# Side-chain replacements in a nanobody against interleukin-11 receptor alpha

How does a binder cover exposed aromatic and aliphatic side chains while accommodating the polar and charged groups beside them? That is the problem posed by this loop-rich site on a fibronectin type-III domain of human interleukin-11 receptor subunit alpha. Every structure and binding effect described here is computed, not measured.

Target sequence: PPARPVVSCQAADYENFSCTWSPSQISGLPTRYLTSYRKKTVLGADSQRRSPSTGPWPCPQDPLGAARCVVHGAEFWSQYRINVTEVNPLGASTRLLDVSLQSILRPD

Starting nanobody (VHH): QLQLVESGGGLVQAGGSMRLSCAASGSIRYYAMGWHRQAPGKQRELVAAIFRELTKYDDSVKGRFTISRDNTKNTVYLQMNSLKVEDTAVYYCARYDLGSTLYEYWGQGTQVTVSS

Structure prediction before any mutation:
Amino acid sequence: PPARPVVSCQAADYENFSCTWSPSQISGLPTRYLTSYRKKTVLGADSQRRSPSTGPWPCPQDPLGAARCVVHGAEFWSQYRINVTEVNPLGASTRLLDVSLQSILRPD
Amino acid sequence: QLQLVESGGGLVQAGGSMRLSCAASGSIRYYAMGWHRQAPGKQRELVAAIFRELTKYDDSVKGRFTISRDNTKNTVYLQMNSLKVEDTAVYYCARYDLGSTLYEYWGQGTQVTVSS
Repeated sequence: PPARPVVSCQAADYENFSCTWSPSQISGLPTRYLTSYRKKTVLGADSQRRSPSTGPWPCPQDPLGAARCVVHGAEFWSQYRINVTEVNPLGASTRLLDVSLQSILRPD
Repeated sequence: QLQLVESGGGLVQAGGSMRLSCAASGSIRYYAMGWHRQAPGKQRELVAAIFRELTKYDDSVKGRFTISRDNTKNTVYLQMNSLKVEDTAVYYCARYDLGSTLYEYWGQGTQVTVSS
């Protein structure tokens, strides 16, 4: 199986974020990526037991093949778990990353 | 270690106003901050939260309560107007880390009692 990819995420506003990845090792094998996210927590959730949809949802990848996907319409007050899975003929390996817009927003 | 100290609570008649303050021992500039409350026999609930210009309010207080902050004084405020008996609770200030590990700092709470 491949090594787990390296993943980072960035945001420039309160509603959208993108994540990029790279392999931690170059294998020379044909490689593809499965990218998704889910809502992990919502601010105040311990006192509120309503259960909104939590995912997972696909993180749409760049149609021109850049190693990037974009989440539109993210909730500022929620934490998300990003899943980037690298797949090649020898198997699959997954990197999980927990983010919020607060944590990845560029300084103003 | 960050400490949050609430003040400004007390007894107020229904229809009245009250302003709560939360003083932080360290910087709050780049963090989401908020107020929660817990009434007797009920679970703690989010009242309001603020990050920069973004605010979030519980539906039960929208239009009556206003959260604000002063980063130079490391202080968060909750202006409570048109108070109702059901607003009676202990009010807690919080600082959130919404990043890779959700993490909350809490104050000790200040009692707000609204009498009819």

Numbering runs sequentially along each chain and follows no antibody scheme. At the start, the binder's CDR2 loop lies against target Tyr14, Phe76 and Trp77, while CDR3 makes backbone hydrogen bonds with target Gln79, Ser100 and Gln102. Each trial makes one replacement in the template, meaning the best binder design so far, and is judged against it.

## Trial 1: Lys56→Leu

Does Lys56→Leu improve complementarity with the target?

Result: No, predicted binding is essentially unchanged. Either CDR2 side chain rests against target Trp77, suggesting that this contact does not need lysine's charge. The template keeps Lys56.

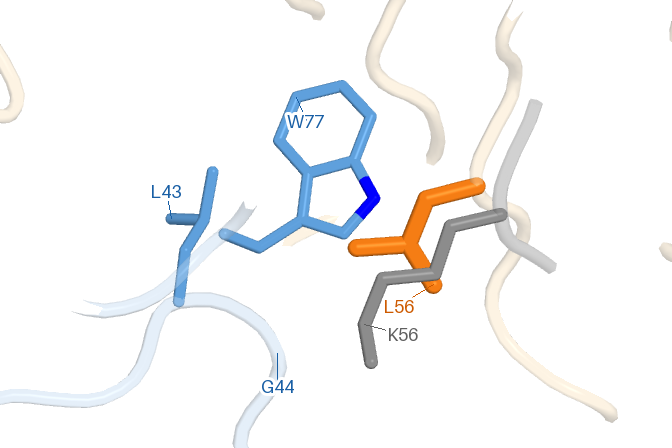
Lys56→Leu with target Leu43, Gly44 and Trp77, showing the old side chain in gray, the new in orange and target residues in blue. The close-ups each come from a single predicted structure, whose polar contacts are dashed; a bond that most other predictions lack is treated as absent in the text.

## Trial 2: Tyr103→Glu

Would Tyr103→Glu count as an affinity-maturing change?

Result: No, computed affinity stays about flat. Neither residue makes lasting contact with the target from this CDR3 position, and Tyr103 stays.

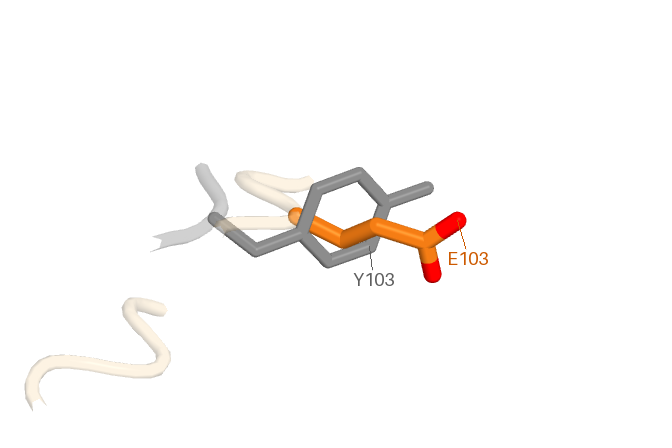
Tyr103→Glu, with no target residue near enough to draw.

## Trial 3: Tyr96→Ile

Does the Tyr96→Ile variant retain, exceed or fall short of the template's binding?

Result: It is predicted to exceed it. Isoleucine keeps this CDR3 position against target Leu43. Its backbone hydrogen bond to target Gln102 goes, but binder Leu98 gains one, and binder Lys56 and Leu98 now also reach Leu43. A smaller aliphatic side chain may let its neighbours settle around that leucine. Ile96 enters the template.

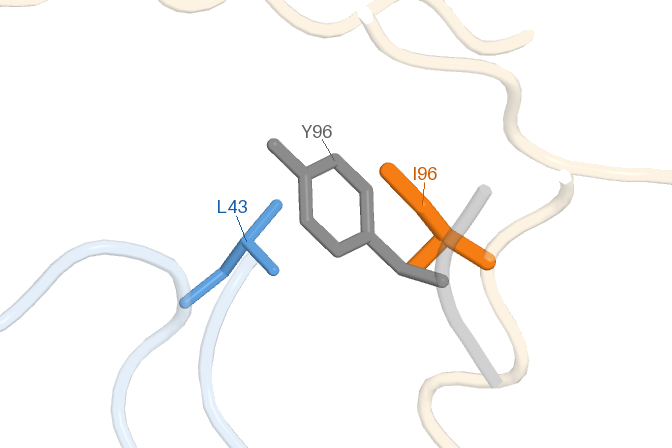
Tyr96→Ile beside target Leu43.

## Trial 4: Ala49→Val

Is the Ala49→Val variant a stronger binder?

Result: No, it is modelled as weaker. Alanine in CDR2 touches target Trp77. Valine keeps that contact and adds target Leu43, which binder Lys56 loses. The extra bulk may crowd a close fit, and Ala49 remains.

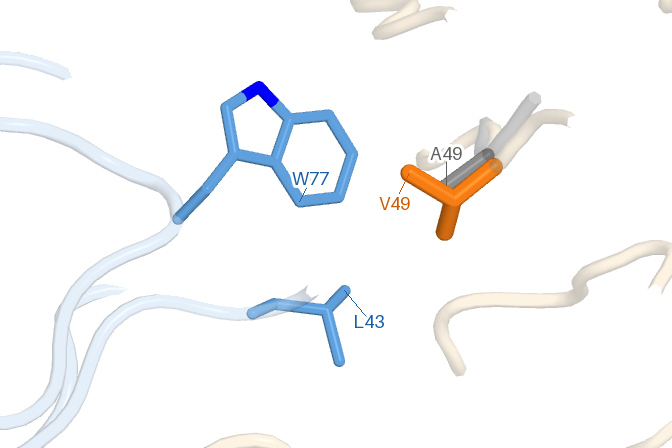
Ala49→Val with target Leu43 and Trp77.

## Trial 5: Leu98→Ser

What is the expected effect of Leu98→Ser?

Result: It is expected to diminish binding. This CDR3 leucine lies against target Leu43, Phe76, Trp77 and Gln102, with a backbone hydrogen bond to the last. Serine only grazes target Ser100, Gln102 and Ser103, and binder Lys56 leaves Leu43. Lost hydrophobic cover is the likely cost. Leu98 stays.

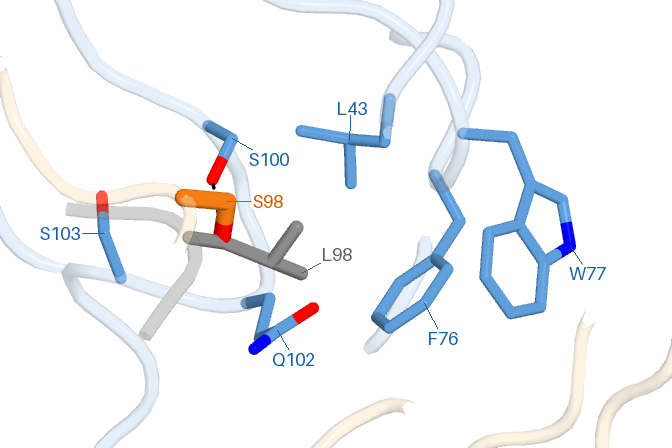
Leu98→Ser with target Leu43, Phe76, Trp77 and Gln102.

## Trial 6: Ala32→His

Does Ala32→His improve the fit at the interface?

Result: No, predicted binding worsens sharply. Alanine in CDR1 just brushes target Trp77 and Gln102. The histidine variant cannot be placed reliably, so its contacts offer no explanation, though a rigid, polar ring may suit this largely nonpolar spot poorly. The template is unchanged.

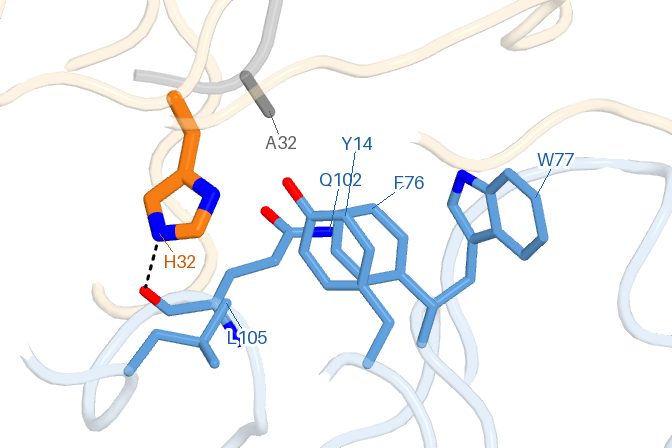
Ala32→His with target Tyr14, Phe76, Trp77, Gln102 and Leu105.

## Trial 7: Leu54→Gly

Would Leu54→Gly mature affinity?

Result: No, it severely erodes computed affinity. Leucine in CDR2 covers target Tyr14 and Phe76, whereas the glycine variant has no dependable modelled position. Removing the side chain probably uncovers those rings and may loosen the loop. Leu54 stays.

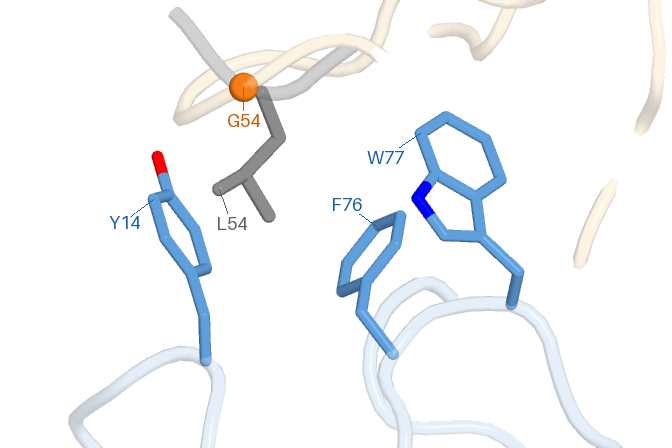
Leu54→Gly, overlaid on the template's pose, with target Tyr14, Phe76 and Trp77.

## Trial 8: Leu54→Met

Does the Leu54→Met variant match, surpass or trail the template?

Result: It roughly matches it in predicted binding. Methionine preserves the contacts with target Tyr14 and Phe76 and extends to Trp77. A flexible nonpolar chain of similar size seems an adequate substitute, but the template keeps leucine.

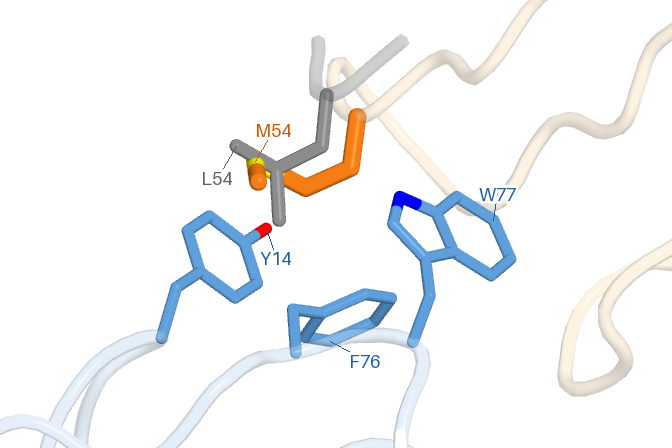
Leu54→Met with target Tyr14, Phe76 and Trp77.

## Trial 9: Leu54→Phe

Does Leu54→Phe make a stronger binder?

Result: No, the prediction is a far weaker one. Phenylalanine keeps target Tyr14 but trades Phe76 for Trp77. Binder Glu53 loses its packing and hydrogen bond with Tyr14, which bonds to binder Arg52 instead, and binder Phe51 leaves target Leu105. The rigid ring appears to disturb its surroundings more than new contacts elsewhere can repay. Leucine stays.

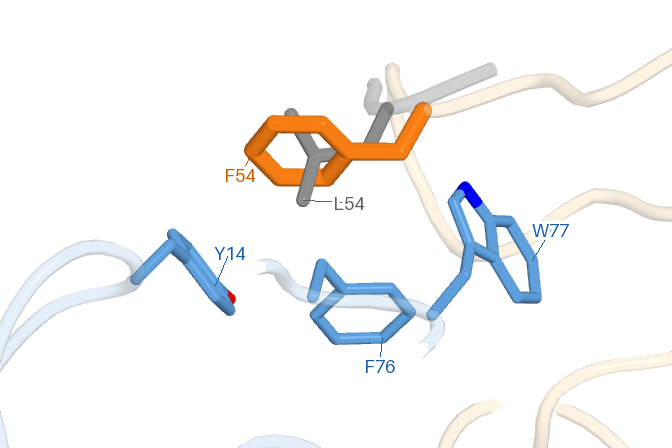
Leu54→Phe with target Tyr14, Phe76 and Trp77.

## Trial 10: Ile96→Leu

In brief, what should Ile96→Leu do to binding?

Result: It is expected to have little effect. Both isomers meet target Leu43, so the position of the branch seems unimportant. Ile96 is retained.

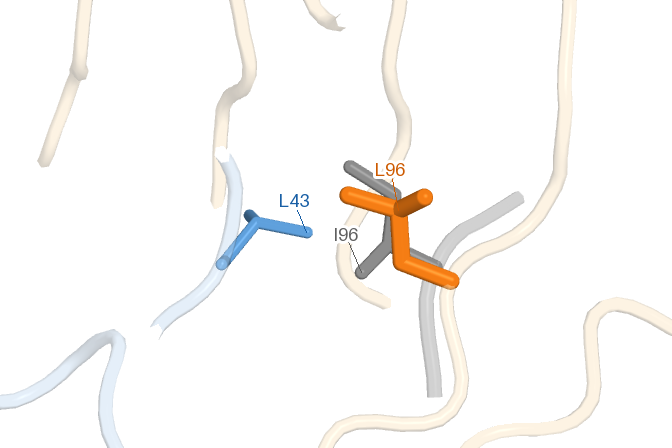
Ile96→Leu beside target Leu43.

## Trial 11: Leu54→Ala

Does Leu54→Ala make the surfaces more complementary?

Result: No, modelled binding worsens. Alanine still touches target Tyr14 and Phe76, but binder Phe51 loses the former and binder Leu98 the latter. Although binder Arg52 gains contacts with target Arg106 and Pro107, a methyl group probably covers the rings too thinly. The template stands.

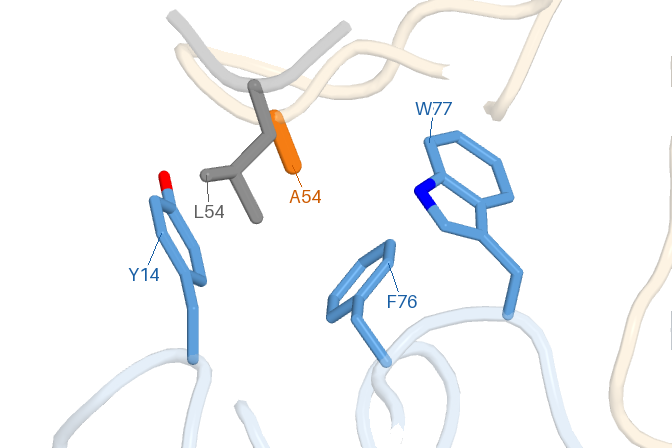
Leu54→Ala with target Tyr14, Phe76 and Trp77.

## Trial 12: Ala49→Leu

Is Ala49→Leu an affinity-maturing replacement?

Result: No, it erodes predicted affinity. Like valine, leucine touches target Leu43 as well as Trp77, while binder Lys56 shifts from Leu43 to target Gly44. Both larger residues fare worse despite the added contact, which suggests limited room. Ala49 stays.

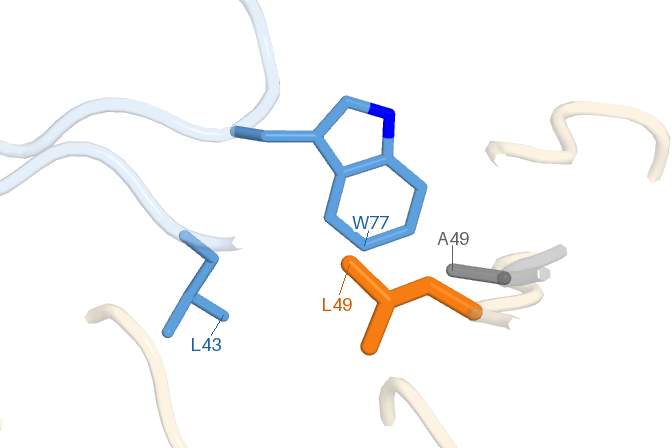
Ala49→Leu with target Leu43 and Trp77.

## Trial 13: Leu98→Phe

Does the Leu98→Phe variant retain, exceed or fall short of the template's binding?

Result: It approximately retains it in the prediction. Phenylalanine holds on to target Leu43, Trp77 and Gln102 and adds target Ser100, giving up Phe76 and the backbone bond to Gln102. Set beside serine, this suggests that hydrophobic bulk matters more here than exact shape. Leu98 remains.

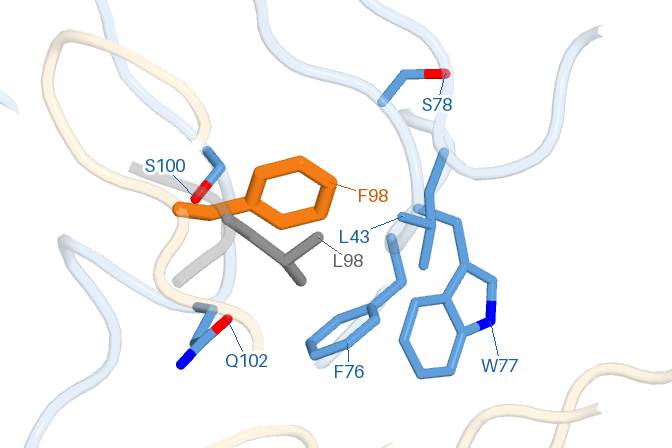
Leu98→Phe with target Leu43, Phe76, Trp77, Ser100 and Gln102.

## Trial 14: Ala32→Ile

Is the Ala32→Ile variant a stronger binder?

Result: Yes, it is predicted to be stronger. Where alanine hardly reaches the target, isoleucine nestles against its Leu43, Phe76, Trp77 and Gln102. Binder Tyr30 gains a backbone hydrogen bond to Gln102 and contact with target Pro107, and binder Tyr31 meets target Arg106. In exchange, binder Phe51 leaves target Leu105, and binder Lys56 and Leu98 leave Leu43. Given the histidine outcome, the benefit probably comes from filling the space with a suitably shaped aliphatic group. Ile32 joins Ile96 in the template.

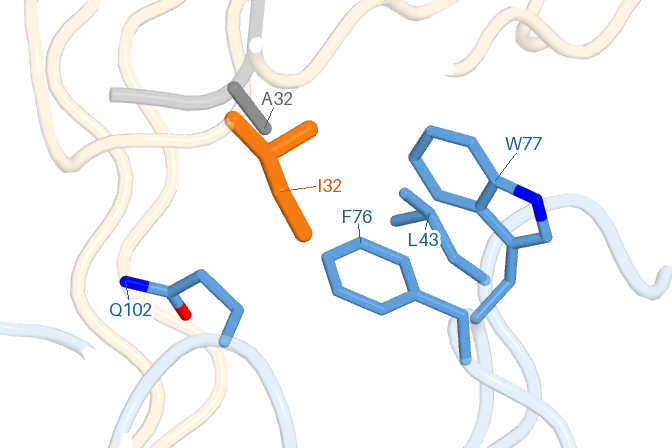
Ala32→Ile with target Leu43, Phe76, Trp77 and Gln102.

## Trial 15: Leu54→Ser

What effect is expected from Leu54→Ser?

Result: It is expected to diminish binding greatly. Leucine now covers target Tyr14, Phe76 and Trp77, while serine merely skims Tyr14 and Trp77. Binder Arg52 again replaces Glu53 as Tyr14's hydrogen-bond partner, and binder Asp97 loses its bond to target Gln102. A small polar group seems ill suited to these rings. Leu54 stays.

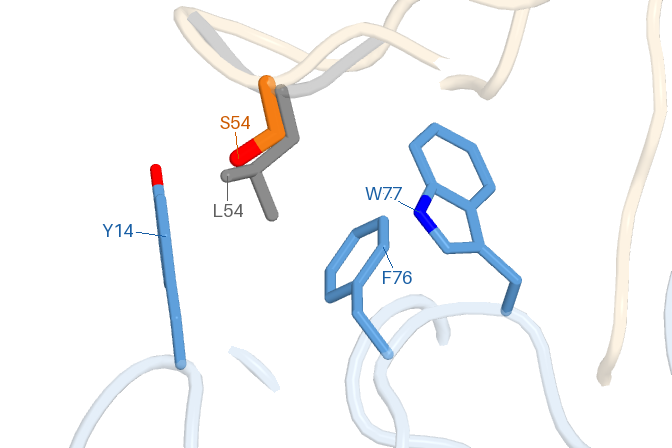
Leu54→Ser with target Tyr14, Phe76 and Trp77.

## Trial 16: Leu54→Ala alongside Ile32

Does Leu54→Ala improve complementarity now that the template carries Ile32?

Result: No, computed binding worsens again. Alanine keeps target Tyr14 and Trp77 but loses Phe76. Binder Ile32 apparently cannot stand in for the leucine, which is kept.

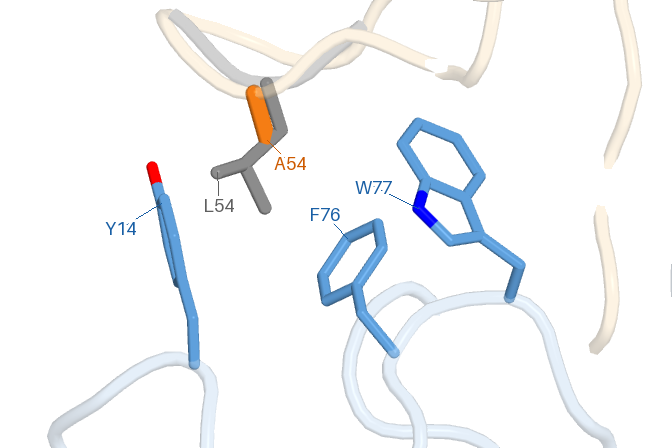
Leu54→Ala beside target Tyr14, Phe76 and Trp77.

## Trial 17: Ser100→Asp

Would Ser100→Asp in the binder mature affinity?

Result: No, predicted affinity stays about level. The CDR3 serine lightly touches target Gln79 and Asp98, while aspartate makes a backbone hydrogen bond to Gln79. Its charge finds no evident partner, and the template keeps serine.

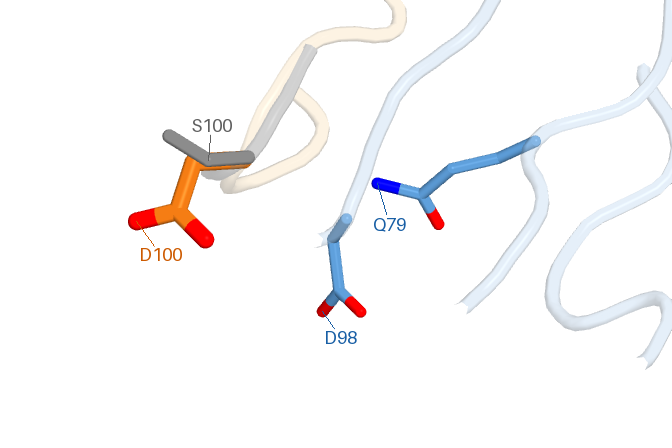
Binder Ser100→Asp with target Gln79 and Asp98.

## Trial 18: Asp97→Tyr

Does the Asp97→Tyr variant match, surpass or trail the template?

Result: It roughly matches it in modelled binding. The CDR3 aspartate forms a hydrogen bond with target Gln102 and a salt bridge with target Arg106. Tyrosine instead leans on target Gln102 and Ser103. CDR1 loses packing against target Arg106 and Pro107, while binder Phe51, Arg52 and Ile96 gain contacts, so the changes may cancel. Asp97 stays.

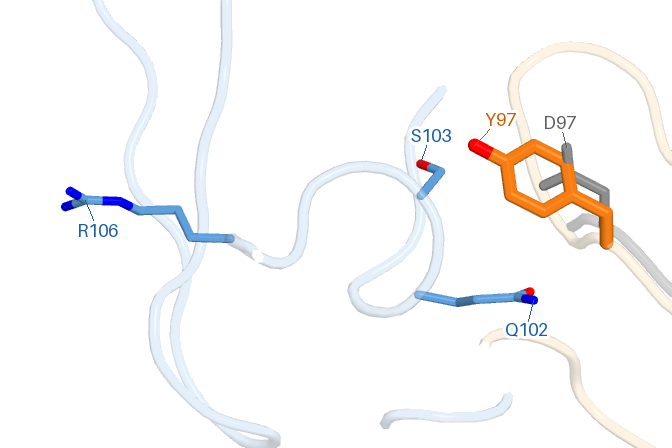
Asp97→Tyr with target Gln102, Ser103 and Arg106.

## The resulting design

The best design carries Tyr96→Ile and Ala32→Ile. It is predicted to bind far better than the start, with moderate confidence in the modelled interface.

Final sequence: QLQLVESGGGLVQAGGSMRLSCAASGSIRYYIMGWHRQAPGKQRELVAAIFRELTKYDDSVKGRFTISRDNTKNTVYLQMNSLKVEDTAVYYCARIDLGSTLYEYWGQGTQVTVSS

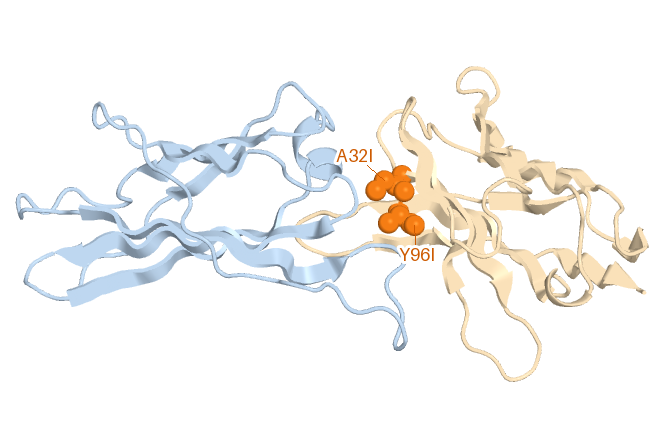
The final complex, with the target pale blue, the binder pale orange and its Ile32 and Ile96 side chains as orange spheres.

## What this target wants from a binder

The predictions favor well-fitted nonpolar cover over target Tyr14, Leu43, Phe76 and Trp77. On the binder, that means isoleucine at 32, leucine or methionine at 54, isoleucine or leucine at 96, leucine or phenylalanine at 98, and a small alanine at 49. Around this core, CDR1 and CDR3 make backbone hydrogen bonds that together reach target Gln79, Ser100 and Gln102. The single replacements tried at binder positions 56, 97, 100 and 103 make little difference.

The predictions disfavor histidine at 32, valine or leucine at 49, serine at 98, and glycine, alanine, serine or phenylalanine at 54. Added contact alone is a poor guide, since each side chain has to suit the size and shape of its space.